Biochemist: The target is the CRISPR-associated endonuclease Cas2 from Fusobacterium: MNYLVSYDIADNKRRKLICDYLIGMGFSRIQKSVFLGEIKKEQYIKMVENISKIIKENLDSIYFVPLNKEEFNSIIVIGVKFNYKIYENLICFL

The starting antibody Fv is: VH: QVQLVQSGAEVKKPGASVKVSCKASGYTFTDSILNWVRQAPGQGLEWMGEIFLFVNFTYYDEKFQGRVTMTRDTSISTAYMELSRLRSDDTAVYYCAREEYDKGDSFAYWGQGTTVTVSS VL: DIQMTQSPSFLSASVGDRVTITCRASQSVSNDLAWYQQKPEKAPKRLIYKASTLDSGVPSRFSGSGSGTEFTLTISSLQPEDFATYYCQQTAGDPYTFGQGTKLEIK

The two are predicted to dock like this:
Amino acid sequence: MNYLVSYDIADNKRRKLICDYLIGMGFSRIQKSVFLGEIKKEQYIKMVENISKIIKENLDSIYFVPLNKEEFNSIIVIGVKFNYKIYENLICFL
Amino acid sequence: QVQLVQSGAEVKKPGASVKVSCKASGYTFTDSILNWVRQAPGQGLEWMGEIFLFVNFTYYDEKFQGRVTMTRDTSISTAYMELSRLRSDDTAVYYCAREEYDKGDSFAYWGQGTTVTVSS
Amino acid sequence: DIQMTQSPSFLSASVGDRVTITCRASQSVSNDLAWYQQKPEKAPKRLIYKASTLDSGVPSRFSGSGSGTEFTLTISSLQPEDFATYYCQQTAGDPYTFGQGTKLEIK
Repeated sequence: MNYLVSYDIADNKRRKLICDYLIGMGFSRIQKSVFLGEIKKEQYIKMVENISKIIKENLDSIYFVPLNKEEFNSIIVIGVKFNYKIYENLICFL
Repeated sequence: QVQLVQSGAEVKKPGASVKVSCKASGYTFTDSILNWVRQAPGQGLEWMGEIFLFVNFTYYDEKFQGRVTMTRDTSISTAYMELSRLRSDDTAVYYCAREEYDKGDSFAYWGQGTTVTVSS
Repeated sequence: DIQMTQSPSFLSASVGDRVTITCRASQSVSNDLAWYQQKPEKAPKRLIYKASTLDSGVPSRFSGSGSGTEFTLTISSLQPEDFATYYCQQTAGDPYTFGQGTKLEIK
């Protein structure tokens, strides 16, 4: 199944860790703090569990949005595409 | 009965490297976060960095960046901290400690400490 | 980095005294503050986590309070085994930082 992941994390370590983790799970970075990827349900459940051990619930927020095939295929992109190479070097490294 | 058992004391010359081990037992090693903390003689506690064992992620304090490497061997439930280009002010007791994420990321379990002496 | 400043750095007291140790953060750490006790040549021992929650097996004479930038460890009636060095630690932001310590000695 496809998932869209979006976060607002202030701390540099936690933000880098979650960014690296999502990329390592095969997610594509489509905006500064927005990721899109396809993983199996078992991997998704473990990913959510691991992320819950990383975030500070009173400071951070993260959304996991499941997308079926029809929803994924109807995504509309308007404007400039994200150049994740530049942001990966700056945001995922402290 | 969670335990962290560290390797024995080390004496090193300036410019050498040291690798301290921390063997875990009594819990699932790969579900944990380990921290390394040092304490120079007569001084306070100084956080060095951490390793997230379930995602194999490391984070180092800026002052150790480029000299410290934290690794693991999951087959023997052991974490390692290696500090390179040693100098006399690296003389300290080095601790590994297990973080508890559901208790504010505080350190519940500590190793016994490993004394590293750097002298010429 | 979030700087943690303990006060006092050194404290002399008698068995049975009430003592208070304070810890100030350079910016808000919410309740992500822990207190540790360390005796000579021993590893630190966690006393309090999340500012005010007493760790398992820690005597009730220990208490913690505060949030944000100001935190207090109180020992209501000192016992002989309480003479040690005490550290606060913040875990809200990286790097994690300790206070410089408060050495509590017998008067």

Structural biologist: All the structures and binding outcomes here are computed predictions, not measurements.

Biochemist: Numbering each chain sequentially, with H: for heavy, L: for light and no prefix for the target, what is the expected effect of H:Phe52 to Met?

Structural biologist: It is expected to diminish binding greatly. In CDR-H2, H:Phe52 rests against the target's helical residues Lys13, Leu17 and Ile54. With methionine, no reliable bound arrangement emerges. A flexible chain probably cannot replace the flat ring. The starting design remains our reference.

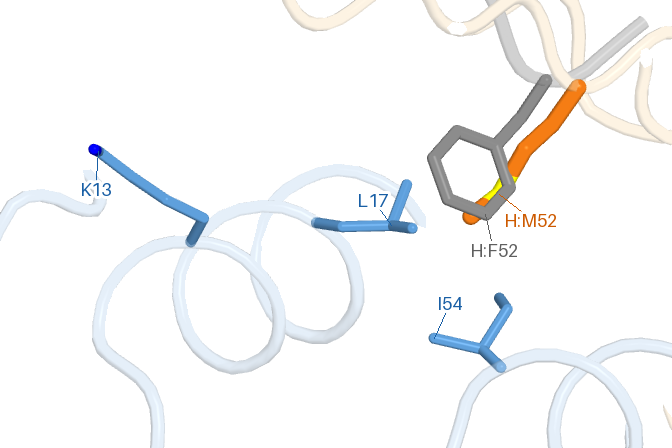
H:Phe52 to Met, with the old side chain gray, the new one orange, and target residues Lys13, Leu17 and Ile54 blue. Throughout, dashed lines are the polar contacts of just the one model drawn; a bond that most other predictions lack is treated as absent in the text.

Biochemist: Does H:Phe54 to Ser bring stronger binding than the reference?

Structural biologist: No, predicted binding weakens sharply. The ring lies against Asn50, Lys53 and Ile54 on a target helix, and the serine variant cannot be placed with confidence. Small, polar serine presumably leaves that surface uncovered.

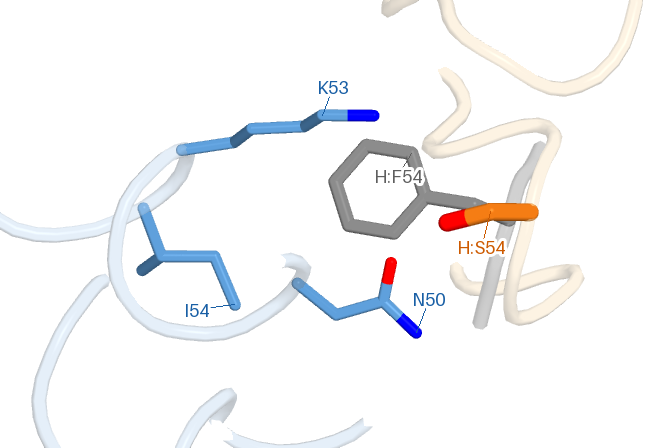
H:Phe54 to Ser, beside target Asn50, Lys53 and Ile54.

Biochemist: Is H:Phe52 to Trp worth synthesizing for tighter binding?

Structural biologist: No, it is predicted to bind far worse. The model cannot settle on a complex, so the new contacts are unknown. Since methionine also fails, I infer that the patch of Lys13, Leu17 and Ile54 suits phenylalanine's particular size and shape.

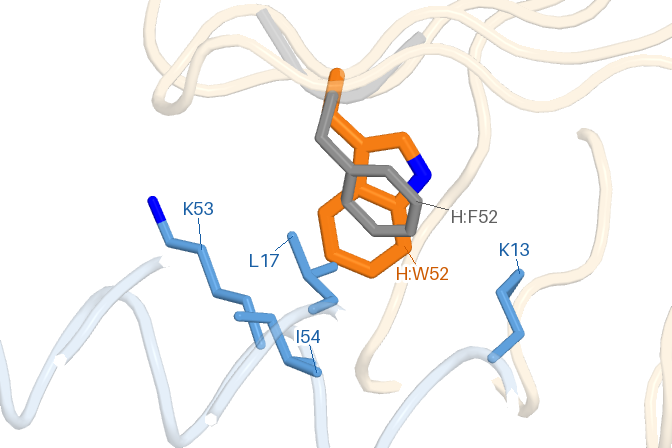
H:Phe52 to Trp, with target Lys13, Leu17, Lys53 and Ile54.

Biochemist: True or false: with L:Val29 to Ile, the antibody binds less well than the reference.

Structural biologist: False; it is predicted to bind about as well. Neither residue at this CDR-L1 position makes lasting contact with the target. The reference keeps valine.

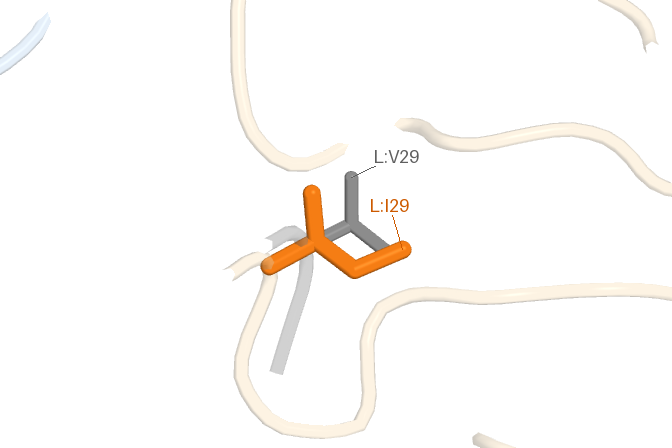
L:Val29 to Ile, with no target residue close enough to draw.

Biochemist: What should I expect from H:Glu50 to Gly?

Structural biologist: Much weaker predicted binding. The glutamate forms a salt bridge with Lys13, and with glycine the docking becomes uncertain. Losing the charge may matter, but glycine could also loosen the base of CDR-H2.

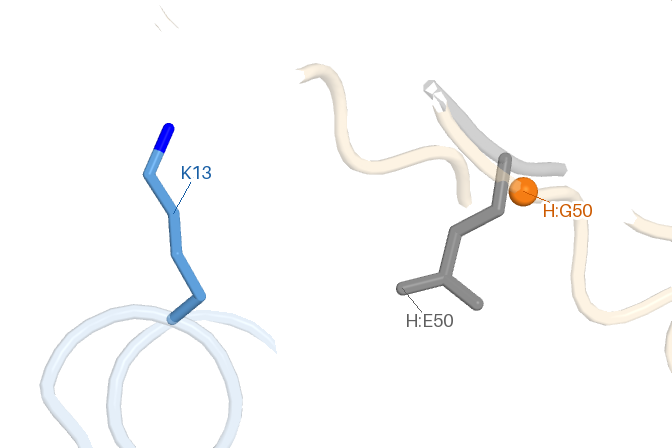
H:Glu50 to Gly, near target Lys13.

Biochemist: Does L:Asp32 to Tyr strengthen binding?

Structural biologist: Yes, stronger binding is predicted, and this becomes the reference. The aspartate touches Lys56 and pairs with its charge. Tyrosine spreads across Lys56, Asn58 and Leu59 and hydrogen-bonds to the backbone of Glu57 and Asn58. Elsewhere, L:Tyr96 gains a hydrogen bond to Lys56, while H:Glu50 and L:Asp94 lose their salt bridges to Lys13. Broader coverage of the target loop apparently outweighs the lost charge pairs.

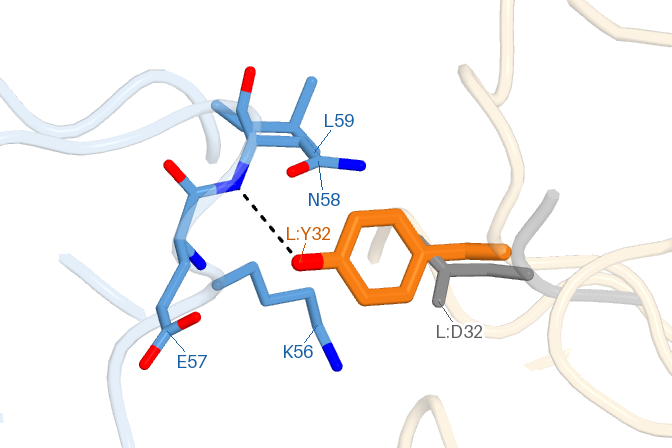
L:Asp32 to Tyr, with target Lys56, Glu57, Asn58 and Leu59.

Biochemist: Would H:Phe57 to Tyr be worth making?

Structural biologist: Probably not; modelled binding looks unchanged. Phenylalanine contacts Leu17 and Asp20, whereas tyrosine keeps only Leu17. Either ring seems adequate for covering that leucine, and phenylalanine stays.

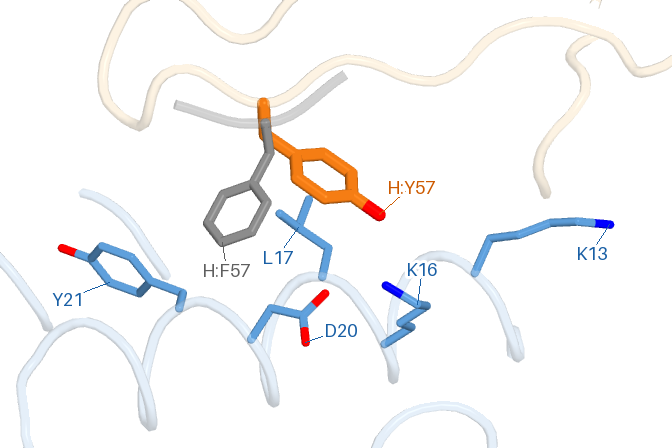
H:Phe57 to Tyr, with target Lys13, Lys16, Leu17, Asp20 and Tyr21.

Biochemist: True or false: combining L:Tyr32 to Phe with L:Thr91 to Arg leaves binding weaker than the reference.

Structural biologist: True, the prediction is far weaker, with no dependable picture of the complex. In the reference, L:Tyr32 bonds to the target loop's backbone, and L:Thr91 uses its own backbone to bond to Lys56. Phenylalanine lacks the hydroxyl, and arginine brings bulk and positive charge near a lysine. Either could be responsible; this round cannot separate them.

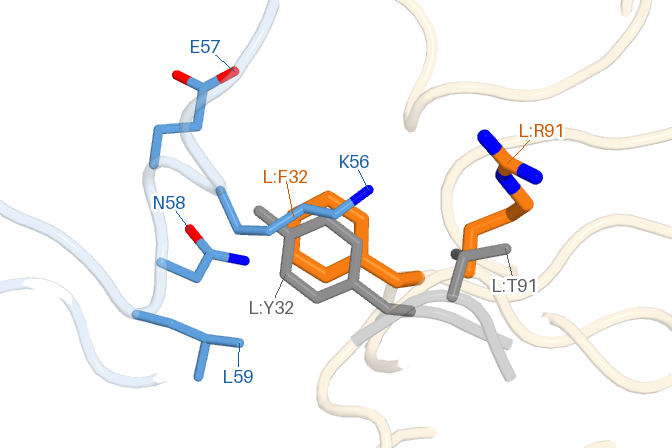
L:Tyr32 to Phe and L:Thr91 to Arg, with target Lys56, Glu57, Asn58 and Leu59.

Biochemist: What is the expected effect of H:Val55 to Tyr?

Structural biologist: It is expected to diminish binding, so valine stays. Both side chains lean on the target's Tyr21, so the contacts do not explain the drop. The larger ring may simply fit less comfortably against the helix.

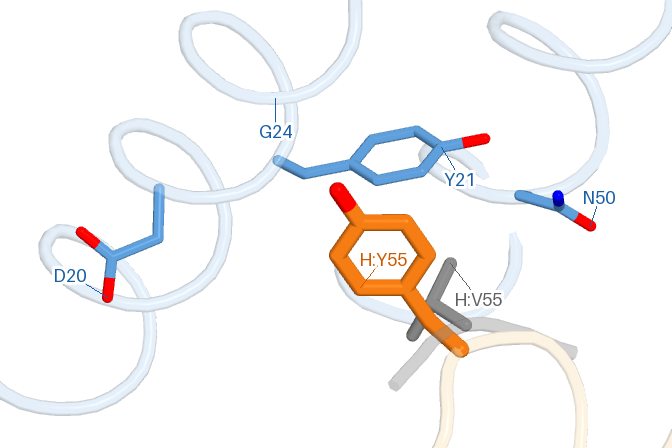
H:Val55 to Tyr, with target Asp20, Tyr21, Gly24 and Asn50.

Biochemist: Does L:Tyr96 to Phe give tighter binding?

Structural biologist: No; predicted binding roughly matches the reference. The hydrogen bond to Lys56 gives way to a glancing contact, which suggests that this bond contributes little here. Tyrosine is retained.

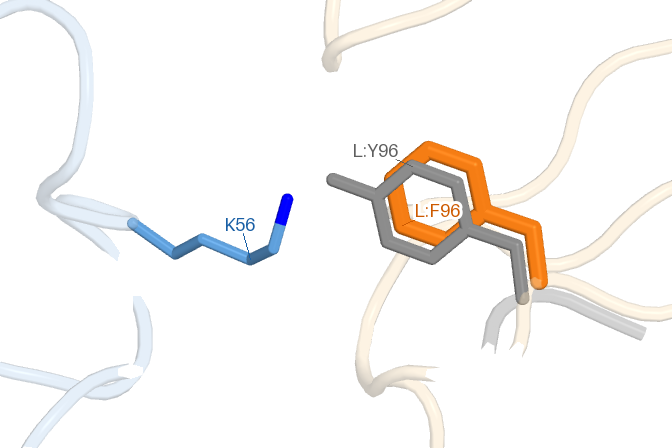
L:Tyr96 to Phe, beside target Lys56.

Biochemist: Is H:Phe57 to Tyr together with H:Ala108 to Gly worth synthesizing?

Structural biologist: Probably not; computed binding is about the same, and neither is carried forward. Tyrosine again keeps Leu17 and loses Asp20, while H:108 in CDR-H3 has no consistent target contact as alanine or glycine.

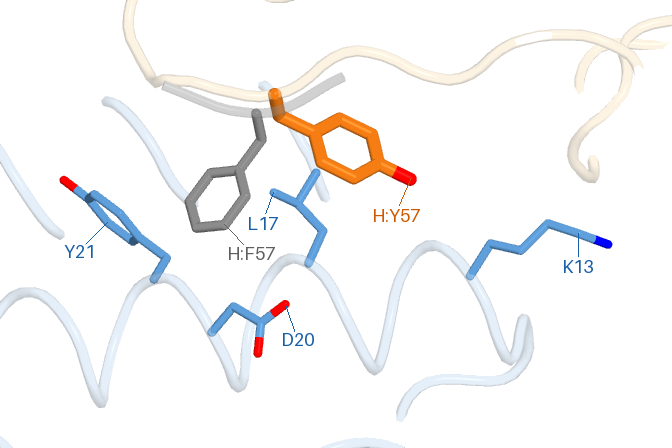
H:Phe57 to Tyr, with target Lys13, Leu17, Asp20 and Tyr21.

Biochemist: True or false: with H:Asp105 to His and L:Thr91 to Met, the antibody binds less well than the reference.

Structural biologist: False; it is predicted to bind better, and both substitutions enter the reference. In CDR-H3, histidine gives up aspartate's salt bridge to Lys56 but still lies against that residue, and it adds a hydrogen bond to the backbone of Ile55. L:Met91 preserves threonine's backbone bond to Lys56. The new bond is a plausible contributor, but neither substitution appears alone, so the credit belongs to the pair.

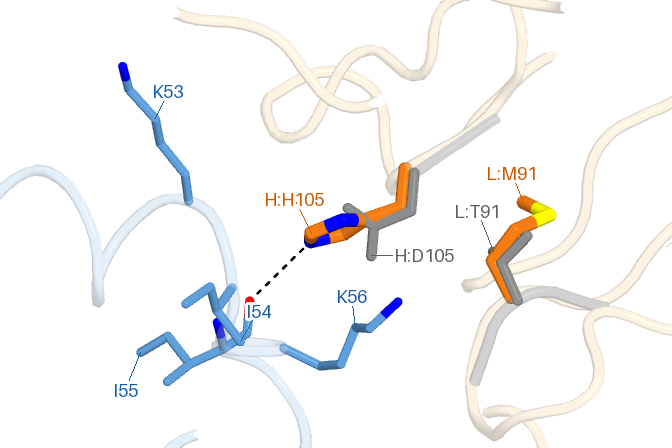
H:Asp105 to His and L:Thr91 to Met, with target Lys53, Ile54, Ile55 and Lys56.

Biochemist: How is L:Asp55 to Gln expected to affect binding?

Structural biologist: Essentially no effect is expected. This CDR-L2 position does not steadily engage the target with or without its charge, and the reference stands.

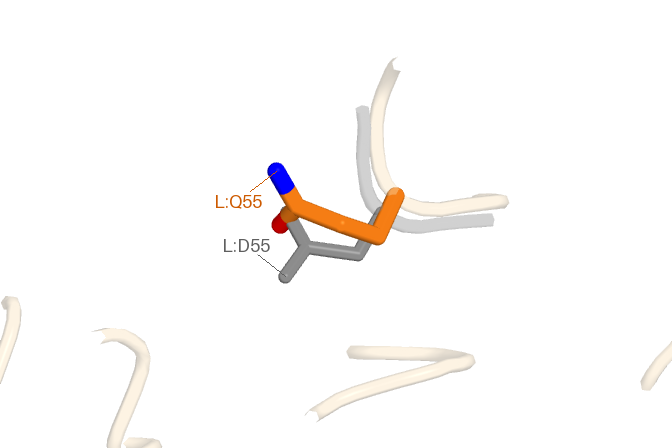
L:Asp55 to Gln, with no target residue near enough to show.

Biochemist: Does L:Pro95 to Thr bring stronger binding?

Structural biologist: Yes, predicted binding improves, making this the reference. Proline only grazes Lys13 and threonine has no persistent contact, so the effect looks indirect. H:Glu50 now lies against Lys13 and recovers its salt bridge, and H:Phe57 reaches Lys16. Meanwhile, H:Val55 loses contact with Asn50, and L:Ala92 loses its backbone hydrogen bond to Arg14. Replacing the rigid proline may let CDR-L3 and its neighbours settle differently around Lys13.

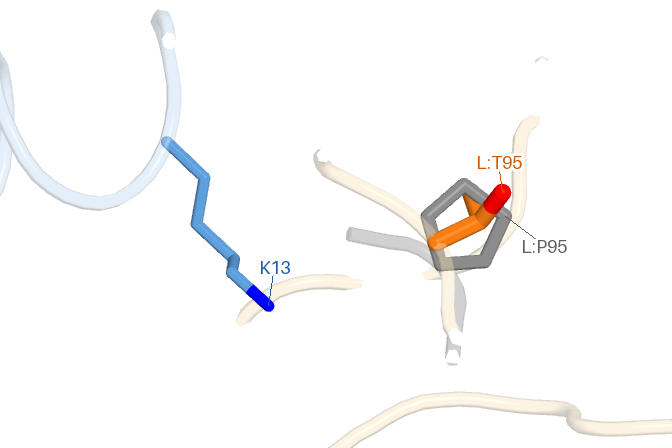
L:Pro95 to Thr, near target Lys13.

Biochemist: Is H:Tyr59 to Leu plus L:Ala92 to Tyr worth making for tighter binding?

Structural biologist: No, it is predicted to bind far worse. Leucine touches Lys13, as H:Tyr59 does. Where L:Ala92 just brushes Asp11, Lys56 and Leu59, tyrosine sits against Leu59 and makes a backbone hydrogen bond to Lys56. L:Gly93 also gains a backbone bond to Lys56, and H:Tyr101 meets Ser52. However, H:Glu50 loses its packing and salt bridge with Lys13, and H:Phe57 loses Lys16. Those losses may outweigh the gains, though neither substitution can be blamed individually.

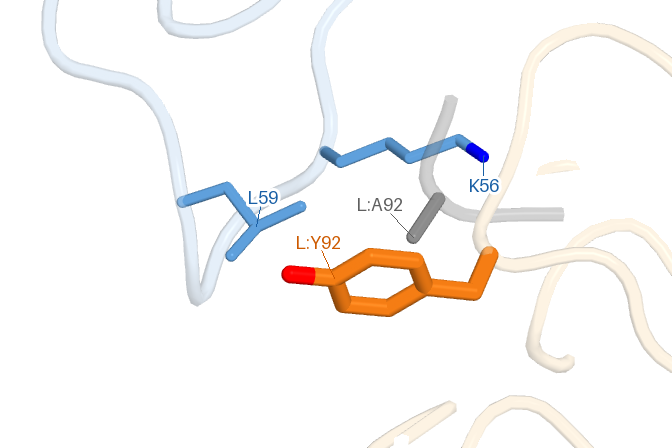
L:Ala92 to Tyr, with target Lys56 and Leu59.

Biochemist: Which design ranks best overall?

Structural biologist: The one carrying L:Asp32 to Tyr, H:Asp105 to His, L:Thr91 to Met and L:Pro95 to Thr. It is predicted to bind far better than the start, with a confidently modelled interface.

Its sequence is: VH: QVQLVQSGAEVKKPGASVKVSCKASGYTFTDSILNWVRQAPGQGLEWMGEIFLFVNFTYYDEKFQGRVTMTRDTSISTAYMELSRLRSDDTAVYYCAREEYDKGHSFAYWGQGTTVTVSS VL: DIQMTQSPSFLSASVGDRVTITCRASQSVSNYLAWYQQKPEKAPKRLIYKASTLDSGVPSRFSGSGSGTEFTLTISSLQPEDFATYYCQQMAGDTYTFGQGTKLEIK

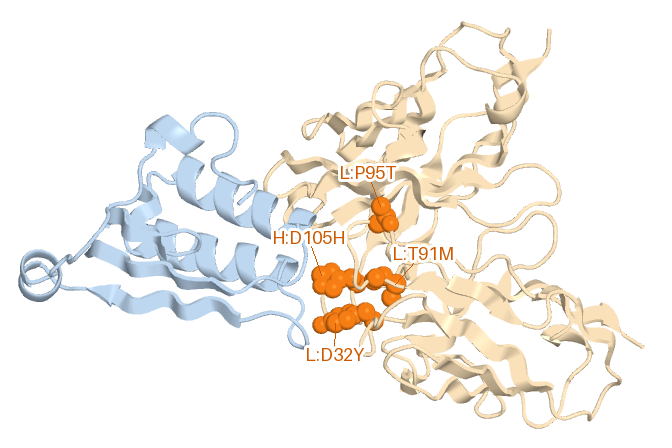
The final complex, with the target pale blue, the binder pale orange and side chains that differ from the start as orange spheres.

Biochemist: So what does this target want from a binder?

Structural biologist: Against its helices, the predictions favor phenylalanine at H:52 and H:54, together covering Leu17, Asn50, Lys53 and Ile54. They prefer compact valine to tyrosine at H:55 and accept either phenylalanine or tyrosine at H:57. Acidic residues border this patch, with H:Glu50 pairing with Lys13, and H:Asp31, which is never varied, with Lys46 and Lys53.

Along the loop from Ile55 to Leu59, they favor side chains that both pack and hydrogen-bond to the target backbone, even at the cost of salt bridges to Lys56. That means tyrosine at L:32, and histidine at H:105 in combination with methionine at L:91. Threonine is preferred over proline at L:95, apparently for indirect reasons.

They argue against methionine or tryptophan at H:52, serine at H:54 and glycine at H:50, and against pairing L:Phe32 with L:Arg91 or H:Leu59 with L:Tyr92. Extra contacts in one place are no guarantee of better predicted binding, so check what each substitution does across the whole interface.